# Reshaping a minibinder for a bacterial DNA recombination protein

The target is a bacterial DNA recombination protein: MIKGDYEKLKDLAKYNVCFEHHTPLEVAWYGPEKCWVLRCDTCGYPDAITRQLSLTEEYRAGEPLPELIEDNIKKGIRRRAMQQGKQPTAVTFAGVPATDLATGELLSRETVVALVEYAKRYNLDPGRGHVVLMYSKPYITIDGYLWHARQTKVPYSLNARPMTTEEEKVYKIGVTDHGWLAEVSFTESGDKFNGIGIVTYDEMTARSSRDETKLRSPVVAAHPWQLAQKRSEWQALRRAFPIGETEEVQGEARD

The starting binder: SKRRIRVTLIIENPDGSVTIIELPDYVSDDDDDDDDDEEDLRRNFIDAIDLFGAENLRVVREVVQ

Here is the predicted structure of the unmutated complex.
């Protein structure tokens, strides 16, 4: 919860509305925490804006809200709240996402039907995020592969670890890189499928070609260890429980 | 019709906290750079989805000058 300067919260309220109700926000005294908060009359305490702001490193309890008024995030939160009235989610077609995740544009009915049919063929659920479209290109998420594996009812284990020194030599993993190995092991057959996940120093540090003050891959830079693990698990699962990758849905065949 | 687009990822963590990641701006109408920009942005989305879960990710897009 953001405990704040009354005047700064009042400025914030000028540019924001409740995510849930599109109602004006007001600065109110929150007795249990003995602080000023932003409040929507319908939500009560605490409201969605206050909760969202309190979760950033810049908006710790009791600290001023510096730069928030100048922050594009505040303007984006207000614009989103005014458009939807709820926590933003993809627009859906009968429970199926109807927007491209990368562009935010509505998908054509034909594209949504194709996505649903693709997902049904492989027992995936686009509404649960098992498959998403980005620039009209489908991607099966790790949650999609985990779901697919569970639907087979075949007993297996999935284990992931950092590579050993010997494995790092084989895969040419540098001292500043992160290399992970994942293994799916089928309990009954004893079959094993490996996946590798690599995050390079270049990925962690490369600058955007359009704006050298920003990282090209800030997600990688923030969580390189965990991401190498996830990449390894994704590959192991895909190899152990393949989902029609020989069809034109995967981008590798289109390069 | 060049548009500079700022993309911000907002991730809801299991403890109810929010992580905010600002991606590099991109130009949506430049044919020369479309494949590189799309691939970089697509990769950032893939990494975020697999790390955090698609249901926990929100994407805020703003046209900027």
């Amino acid at each position: 919860m953001i405990k704040g300067d009354y005047e700064k919260l009042k400025d914030l309220a000028k540019y924001n509305v409740c995510f849930e109700h599109h109602t004006p926000l007001e600065v109110a005294w929150y007795g249990p925490e003995k602080c000023w908060v932003l409040r929507c009359d319908t939500c009560g305490y605490p409201d969605a804006i206050t909760r969202q702001l309190s979760l950033t490193e810049e908006y710790r309890a009791g600290e001023p809200l510096p730069e928030l008024i100048e922050d594009n995030i505040k303007k984006g939160i207000r614009r989103r709240a005014m458009q939807q009235g709820k926590q933003p989610t993809a627009v859906t077609f009968a429970g199926v996402p109807a927007t491209d995740l990368a562009t935010g544009e509505l998908l054509s009915r034909e594209t949504v039907v194709a996505l649903v049919e693709y997902a049904k063929r492989y027992n995936l659920d686009p509404g649960r995020g098992h498959v998403v479209l980005m620039y009209s290109k489908p991607y099966i998420t790790i949650d999609g592969y985990l779901w697919h594996a569970r639907q087979t009812k075949v007993p297996y284990s999935l284990n992931a670890r950092p590579m050993t020194t010997e494995e790092e030599k084989v895969y040419k993993i540098g001292v500043t890189d992160h290399g992970w190995l994942a293994e799916v092991s089928f309990t009954e057959s004893g079959d094993k499928f490996n996946g590798i996940g690599i995050v390079t120093y270049d990925e962690m540090t490369a600058r955007s070609s359009r704006d050298e003050t920003k990282l090209r891959s800030p997600v990688v830079a923030a969580h390189p260890w965990q991401l190498a693990q996830k990449r390894s698990e994704w590959q192991a699962l895909r190899r152990a429980f393949p989902i029609g990758e020989t069809e034109e849905v995967q981008g590798e065949a289109r390069d | 019709s060049k548009r500079r687009i700022r993309v911000t990822l907002i991730i809801e963590n299991p403890d109810g906290s929010v992580t905010i990641i600002e991606l590099p701006d991109y130009v949506s109408d430049d044919d020369d750079d479309d494949d590189d920009d799309e691939e970089d942005l697509r990769r950032n989305f893939i990494d975020a989805i697999d790390l955090f879960g698609a249901e926990n990710l929100r994407v805020v897009r703003e046209v900027v000058q």

Every structure and binding effect described here is predicted by computation rather than measured.

## The binder's helix and its target partners

The first mutant changes binder Ile21 to Val, Glu38 to Arg, Arg42 to Glu and Ala54 to Glu. Its predicted affinity stays about level with the parent, the best design so far, which is kept. On the helix, position 38 rests against target Tyr135 with either charge, while Glu42 keeps target Met134 and adds Tyr135. The shorter Val21 loses target Val219.

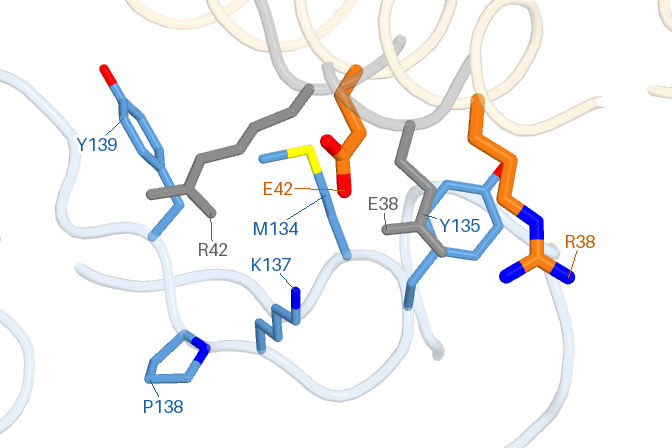
Arg42 to Glu and Glu38 to Arg, with old side chains gray, new ones orange, and target residues including Met134 and Tyr135 blue. These views use one predicted model apiece and draw its polar contacts as dashes; the text follows the consensus of the predictions, so the two can differ.

With Leu9 to Thr, Val18 to Pro, Arg42 to Ala and Asp47 to Glu, modeling suggests a large loss of affinity. Glu47 gains a salt bridge to target Lys230 but leaves Val219. Positions 9 and 18 hardly engage the target, so any harm there may be structural: proline disrupts a strand's backbone hydrogen bonding.

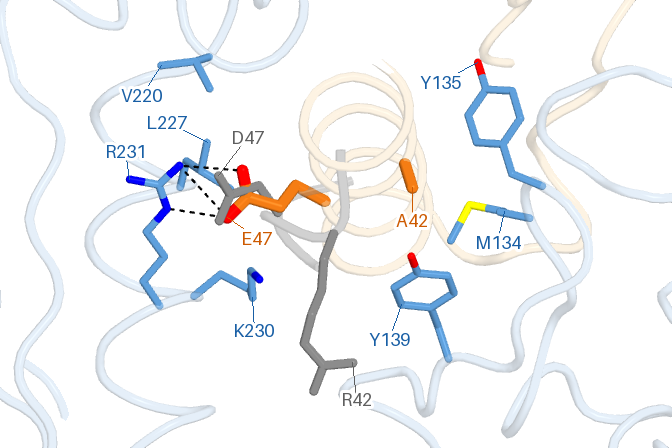
Asp47 to Glu and Arg42 to Ala, with target Met134, Lys230 and Arg231.

Combining Ile21 to Trp, Pro24 to Glu, Asp50 to Tyr and Gly53 to Tyr is predicted to be highly unfavorable for binding. In the parent, Ile21 and Pro24 lie against target Pro218, and Asp50 hydrogen-bonds to target Tyr139. The bulky rings may crowd the interface, but the mutant cannot be placed reliably, leaving the cause open.

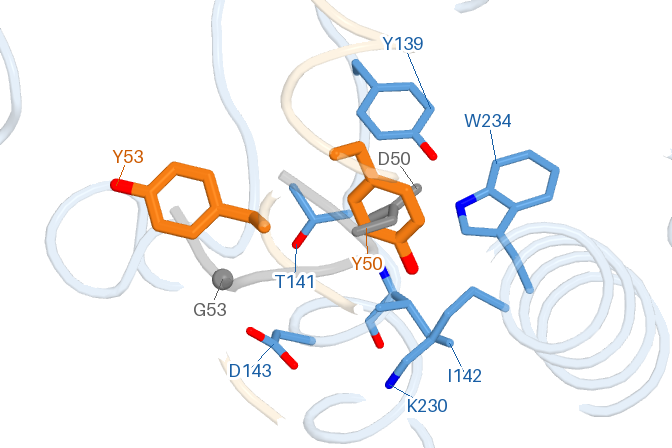
Asp50 to Tyr and Gly53 to Tyr, overlaid on the parent's pose near target Tyr139, Ile142 and Asp143.

As a result of Arg6 to Glu, Arg42 to Ile and Ile49 to Phe, computed affinity is essentially neither gained nor lost. Glu6 removes a positive charge near target Lys214. Phe49 keeps isoleucine's contacts with target Leu101 and Thr141 and reaches Val132, while binder Asp50 loses target Tyr139. These effects may cancel, and the parent stays.

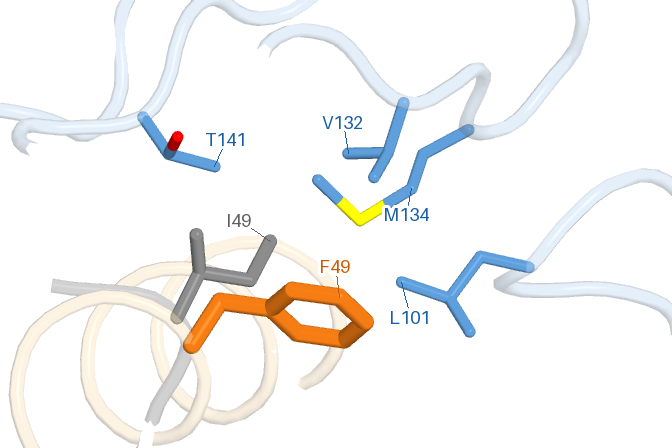
Ile49 to Phe among target Leu101, Val132 and Thr141.

For Ser17 to Asn, Leu23 to Met, Asp40 to Leu and Leu51 to Tyr, the binding prediction is rough parity with the parent. Tyr51 retains target His223 and Gln226, adds Leu227 and hydrogen-bonds to the histidine. Met23, however, only grazes target Pro218, where leucine packed. Nothing is carried forward.

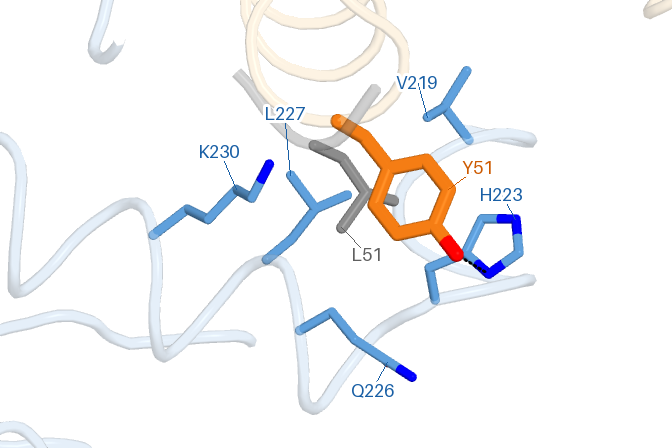
Leu51 to Tyr beside target His223, Gln226 and Leu227.

The mutant with Glu38 to Arg, Asp50 to Leu and Arg58 to Gln is a stronger predicted binder than the parent. Leu50 gives up aspartate's hydrogen bonds to target Tyr139 and the Ile142 backbone, and nestles among target Ile142, Leu227, Lys230, Arg231 and Trp234. Counting the hydrocarbon stems of lysine and arginine, these surroundings are fairly greasy and plausibly suit leucine. Arg38 also gains a backbone hydrogen bond with target Tyr135, while Gln58 loses target Pro88. Credit cannot be divided, and all three substitutions enter the new parent.

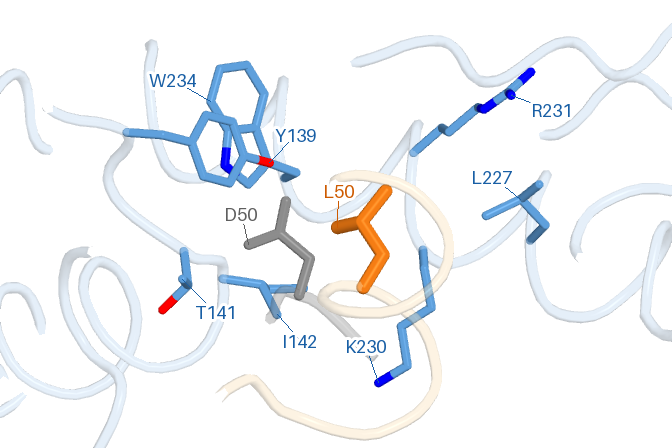
Asp50 to Leu among target Ile142, Leu227, Lys230, Arg231 and Trp234.

## The strands and loops alongside the helix

Next come Glu12 to Tyr, Glu22 to Asp, Asp25 to Glu and Ile49 to Trp. Predicted affinity falls far below the parent's. Trp49 leaves target Leu101 for a broader patch including Met134, Tyr139 and Trp234, and neighboring contacts slip, suggesting it is too large. Glu25 also loses the salt bridge to target Lys214. Tyr12's new contacts with target Trp29 and Trp36 evidently do not compensate.

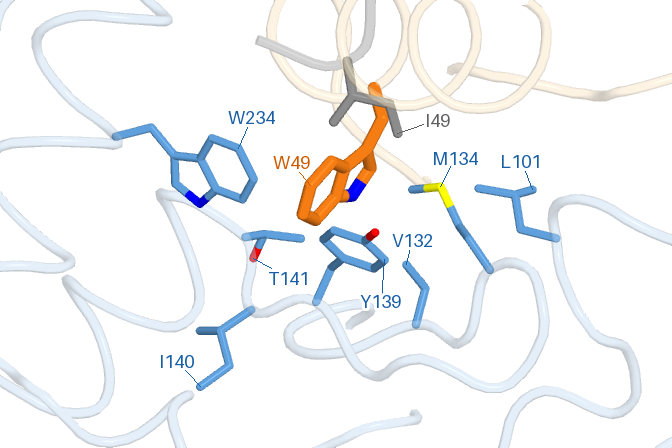
Ile49 to Trp with target Leu101, Met134, Tyr139 and Trp234.

Modeling suggests that with Ile10 to Leu, Glu12 to Arg, Phe45 to Leu and Glu62 to Arg, the binder gains affinity. Leu45 keeps target Leu101 and Ala102 and adds Met134. Binder Leu41 and Ile49 gain packing too, so the smaller side chain may let the helix settle better. On the strands, Arg12 reaches target Ile77 and Arg62 reaches target Tyr59, where the glutamates had no lasting contacts. This mutant becomes the parent.

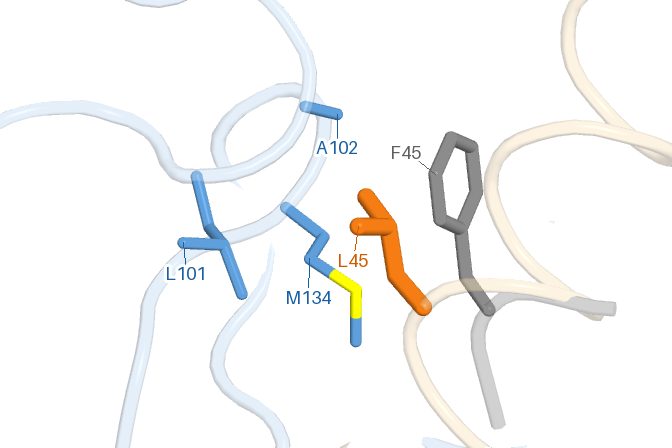
Phe45 to Leu against target Leu101, Ala102 and Met134.

Together, Tyr26 to Lys, Arg38 to Gln, Leu51 to Arg and Arg62 to Glu are computed to be unfavorable for binding. Arg51 hydrogen-bonds to target His223 but loses Leu227, and Glu62 exchanges target Tyr59 for a salt bridge with Arg80. The new polar interactions apparently do not repay the lost packing.

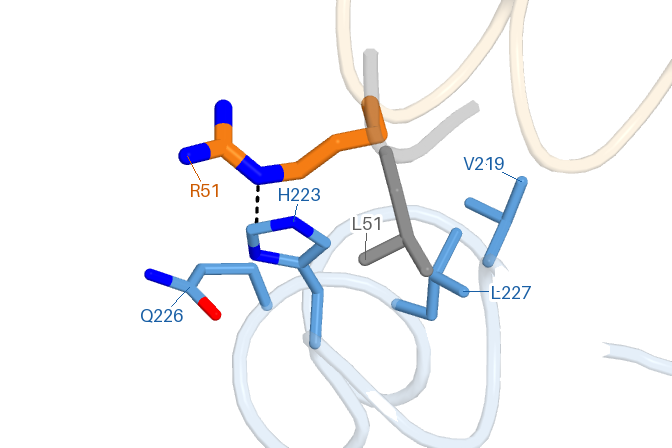
Leu51 to Arg near target His223, Gln226 and Leu227.

As a result of Pro24 to Asp, Leu45 to Tyr and Arg62 to Leu, predicted affinity drops. Asp24 abandons proline's seat on target Ser208, Arg216 and Pro218. It pairs with target Lys214 but approaches the like-charged Asp211, and binder Glu22 and Asp25 lose their own bridges to that lysine. Tyr45 hydrogen-bonds to the target's Ala102 backbone but leaves Leu101, and Leu62 loses target Tyr59.

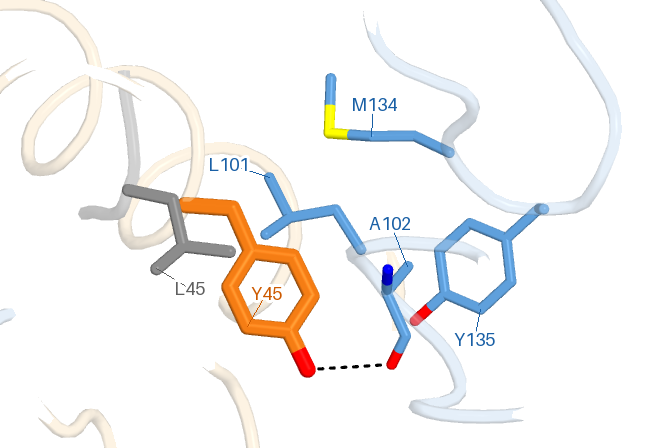
Leu45 to Tyr beside target Leu101, Ala102 and Met134.

When binding is modeled for Ile5 to Leu, Leu10 to Phe and Val63 to Thr, the result is about even with the parent, which is retained. Positions 5 and 63 both let go of target Tyr15, and Phe10 loses a faint contact with target Ile73. These strand contacts seem to contribute little.

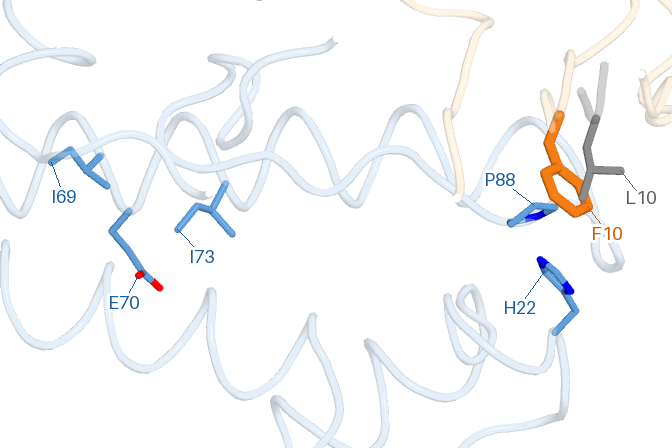
Leu10 to Phe with target Ile69, Glu70 and Ile73.

## The helix face and its margins

The mutant carrying Leu10 to Met, Leu41 to Met, Ile46 to Trp and Ala48 to Tyr is expected to bind more weakly than the parent. Trp46 extends beyond target Met134 and Tyr139 to Thr141 and Trp234, but binder Ile49 loses target Leu101 and Tyr139, and Met41 loosens from target Ala102. The added bulk may displace well-fitted neighbors.

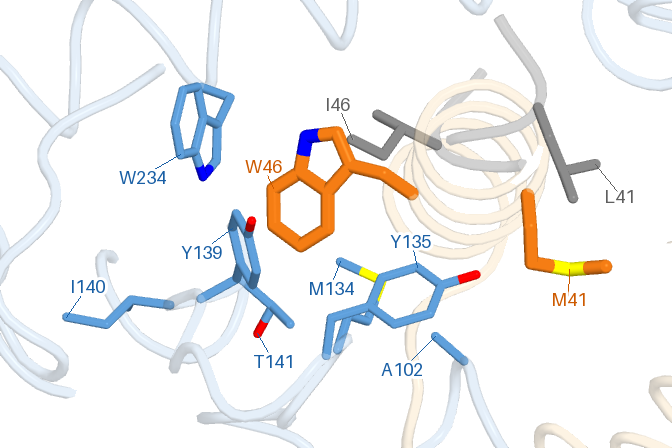
Ile46 to Trp and Leu41 to Met, with target Ala102, Met134, Tyr139 and Trp234.

With Arg12 to Asn, Arg38 to Glu, Leu41 to Ala and Arg62 to Lys, computed affinity is diminished relative to the parent. Asn12 trades target Ile77 for Gln87, and Ala41 no longer reaches target Ala102. Lys62 keeps its charge yet loses target Tyr59, hinting that arginine's length or flat tip matters for that contact.

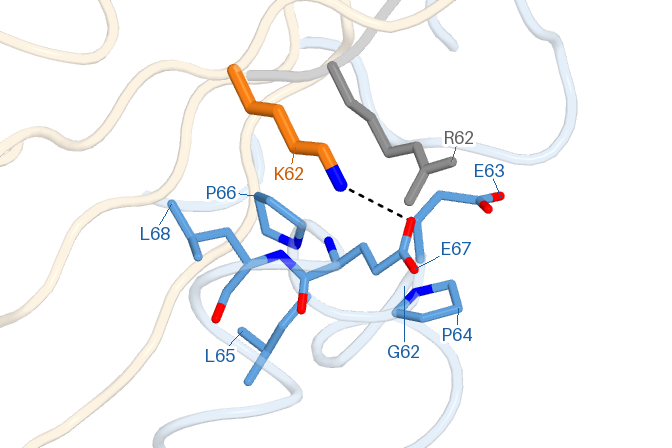
Arg62 to Lys near target Pro66, Glu67 and Leu68.

After Val27 to Glu, Asp40 to Val and Glu55 to Phe, modeling suggests the binder roughly retains its affinity. Glu27 adds a salt bridge to target Arg210, Val40 stays against target Arg216, and Phe55 removes a negative charge near target Asp143. Water may screen these charges enough that tidying them buys little. The parent stays.

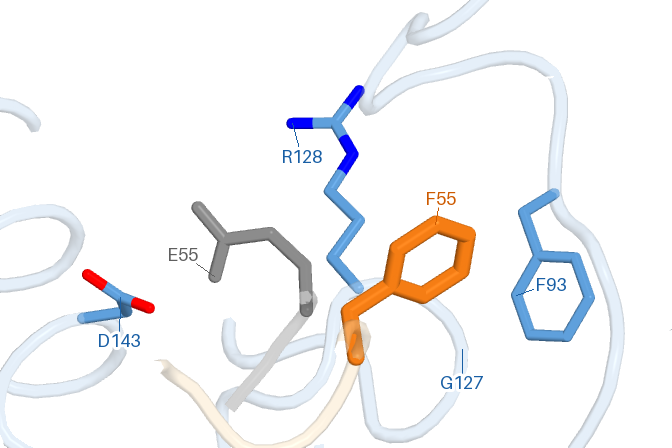
Glu55 to Phe near target Gly127, Arg128 and Asp143.

The set Leu50 to Met, Phe52 to Leu and Ala54 to Asn is predicted to be unfavorable for binding. Met50 keeps most of leucine's partners but loses target Ile142, perhaps because an unbranched chain fills the site differently. Leu52 falls away from target His223, and Asn54 moves from target Gly129 to Val132.

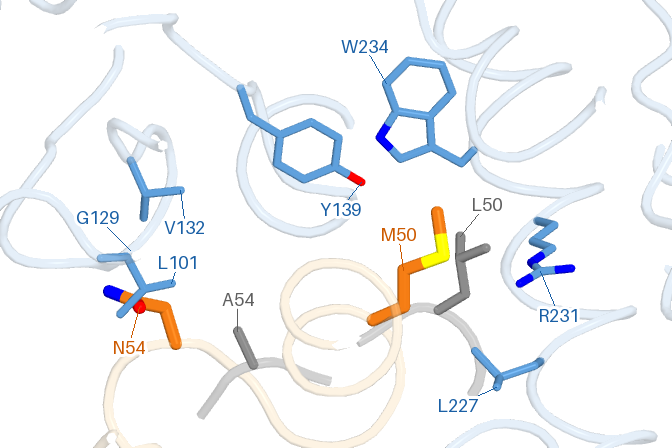
Leu50 to Met and Ala54 to Asn, with target Gly129, Val132, Leu227 and Trp234.

Following Glu39 to Lys, Leu41 to Ala, Asn44 to Glu and Ile49 to Gly, modeled affinity declines. Glu44 swaps a hydrogen bond to the target's Arg216 backbone for bonds to Ser217 and the Val219 backbone. Ala41 again loses target Ala102. Gly49 has no side chain to cover target Leu101, Tyr139 and Thr141, and may also destabilize the helix.

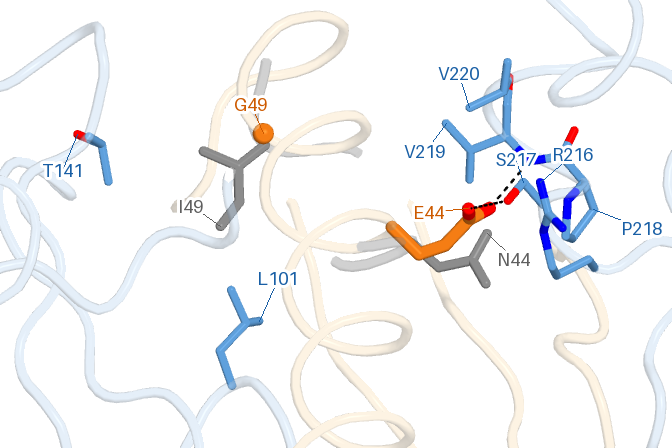
Asn44 to Glu and Ile49 to Gly, with target Leu101, Thr141, Ser217 and Val219.

## The whole interface

The best predicted design combines Glu38 to Arg, Asp50 to Leu and Arg58 to Gln with Ile10 to Leu, Glu12 to Arg, Phe45 to Leu and Glu62 to Arg.

Its sequence: SKRRIRVTLLIRNPDGSVTIIELPDYVSDDDDDDDDDREDLRRNLIDAILLFGAENLQVVRRVVQ

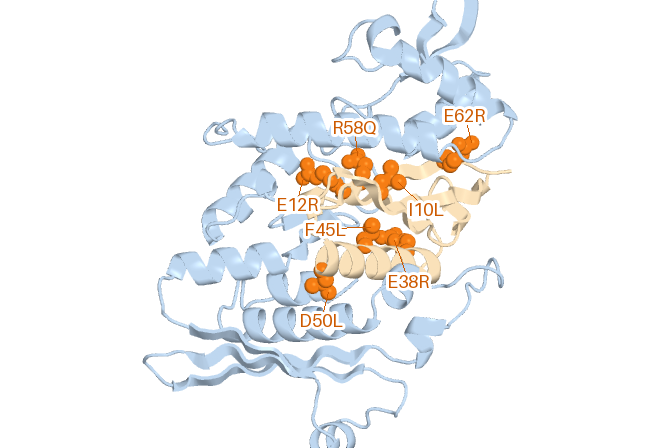
The final complex, with the target pale blue, the binder pale orange and side chains that differ from the start as orange spheres.

Because substitutions always come in groups, preferences at single positions are inferences. The predictions favor a helix presenting medium-sized, branched hydrophobic side chains. Binder Leu41, Leu45, Ile46 and Ile49 cover the target surface around Leu101, Ala102, Met134 and Tyr139. Binder Leu50 sits among target Ile142, Leu227 and Trp234, with binder Leu51 and Phe52 against target His223.

Around that core, the favored design has arginines at 12, 38 and 62, packed against target Ile77, Tyr135 and Tyr59 respectively. It also keeps Pro24 against target Pro218, Asp47 paired with target Arg231, and Glu22 and Asp25 paired with target Lys214.

The predictions argue against tryptophan at binder positions 46 or 49, tyrosine at 45 or 50, very small residues at 41 or 49, and proline within a strand. An extra hydrogen bond or salt bridge does not appear worth sacrificing existing packing.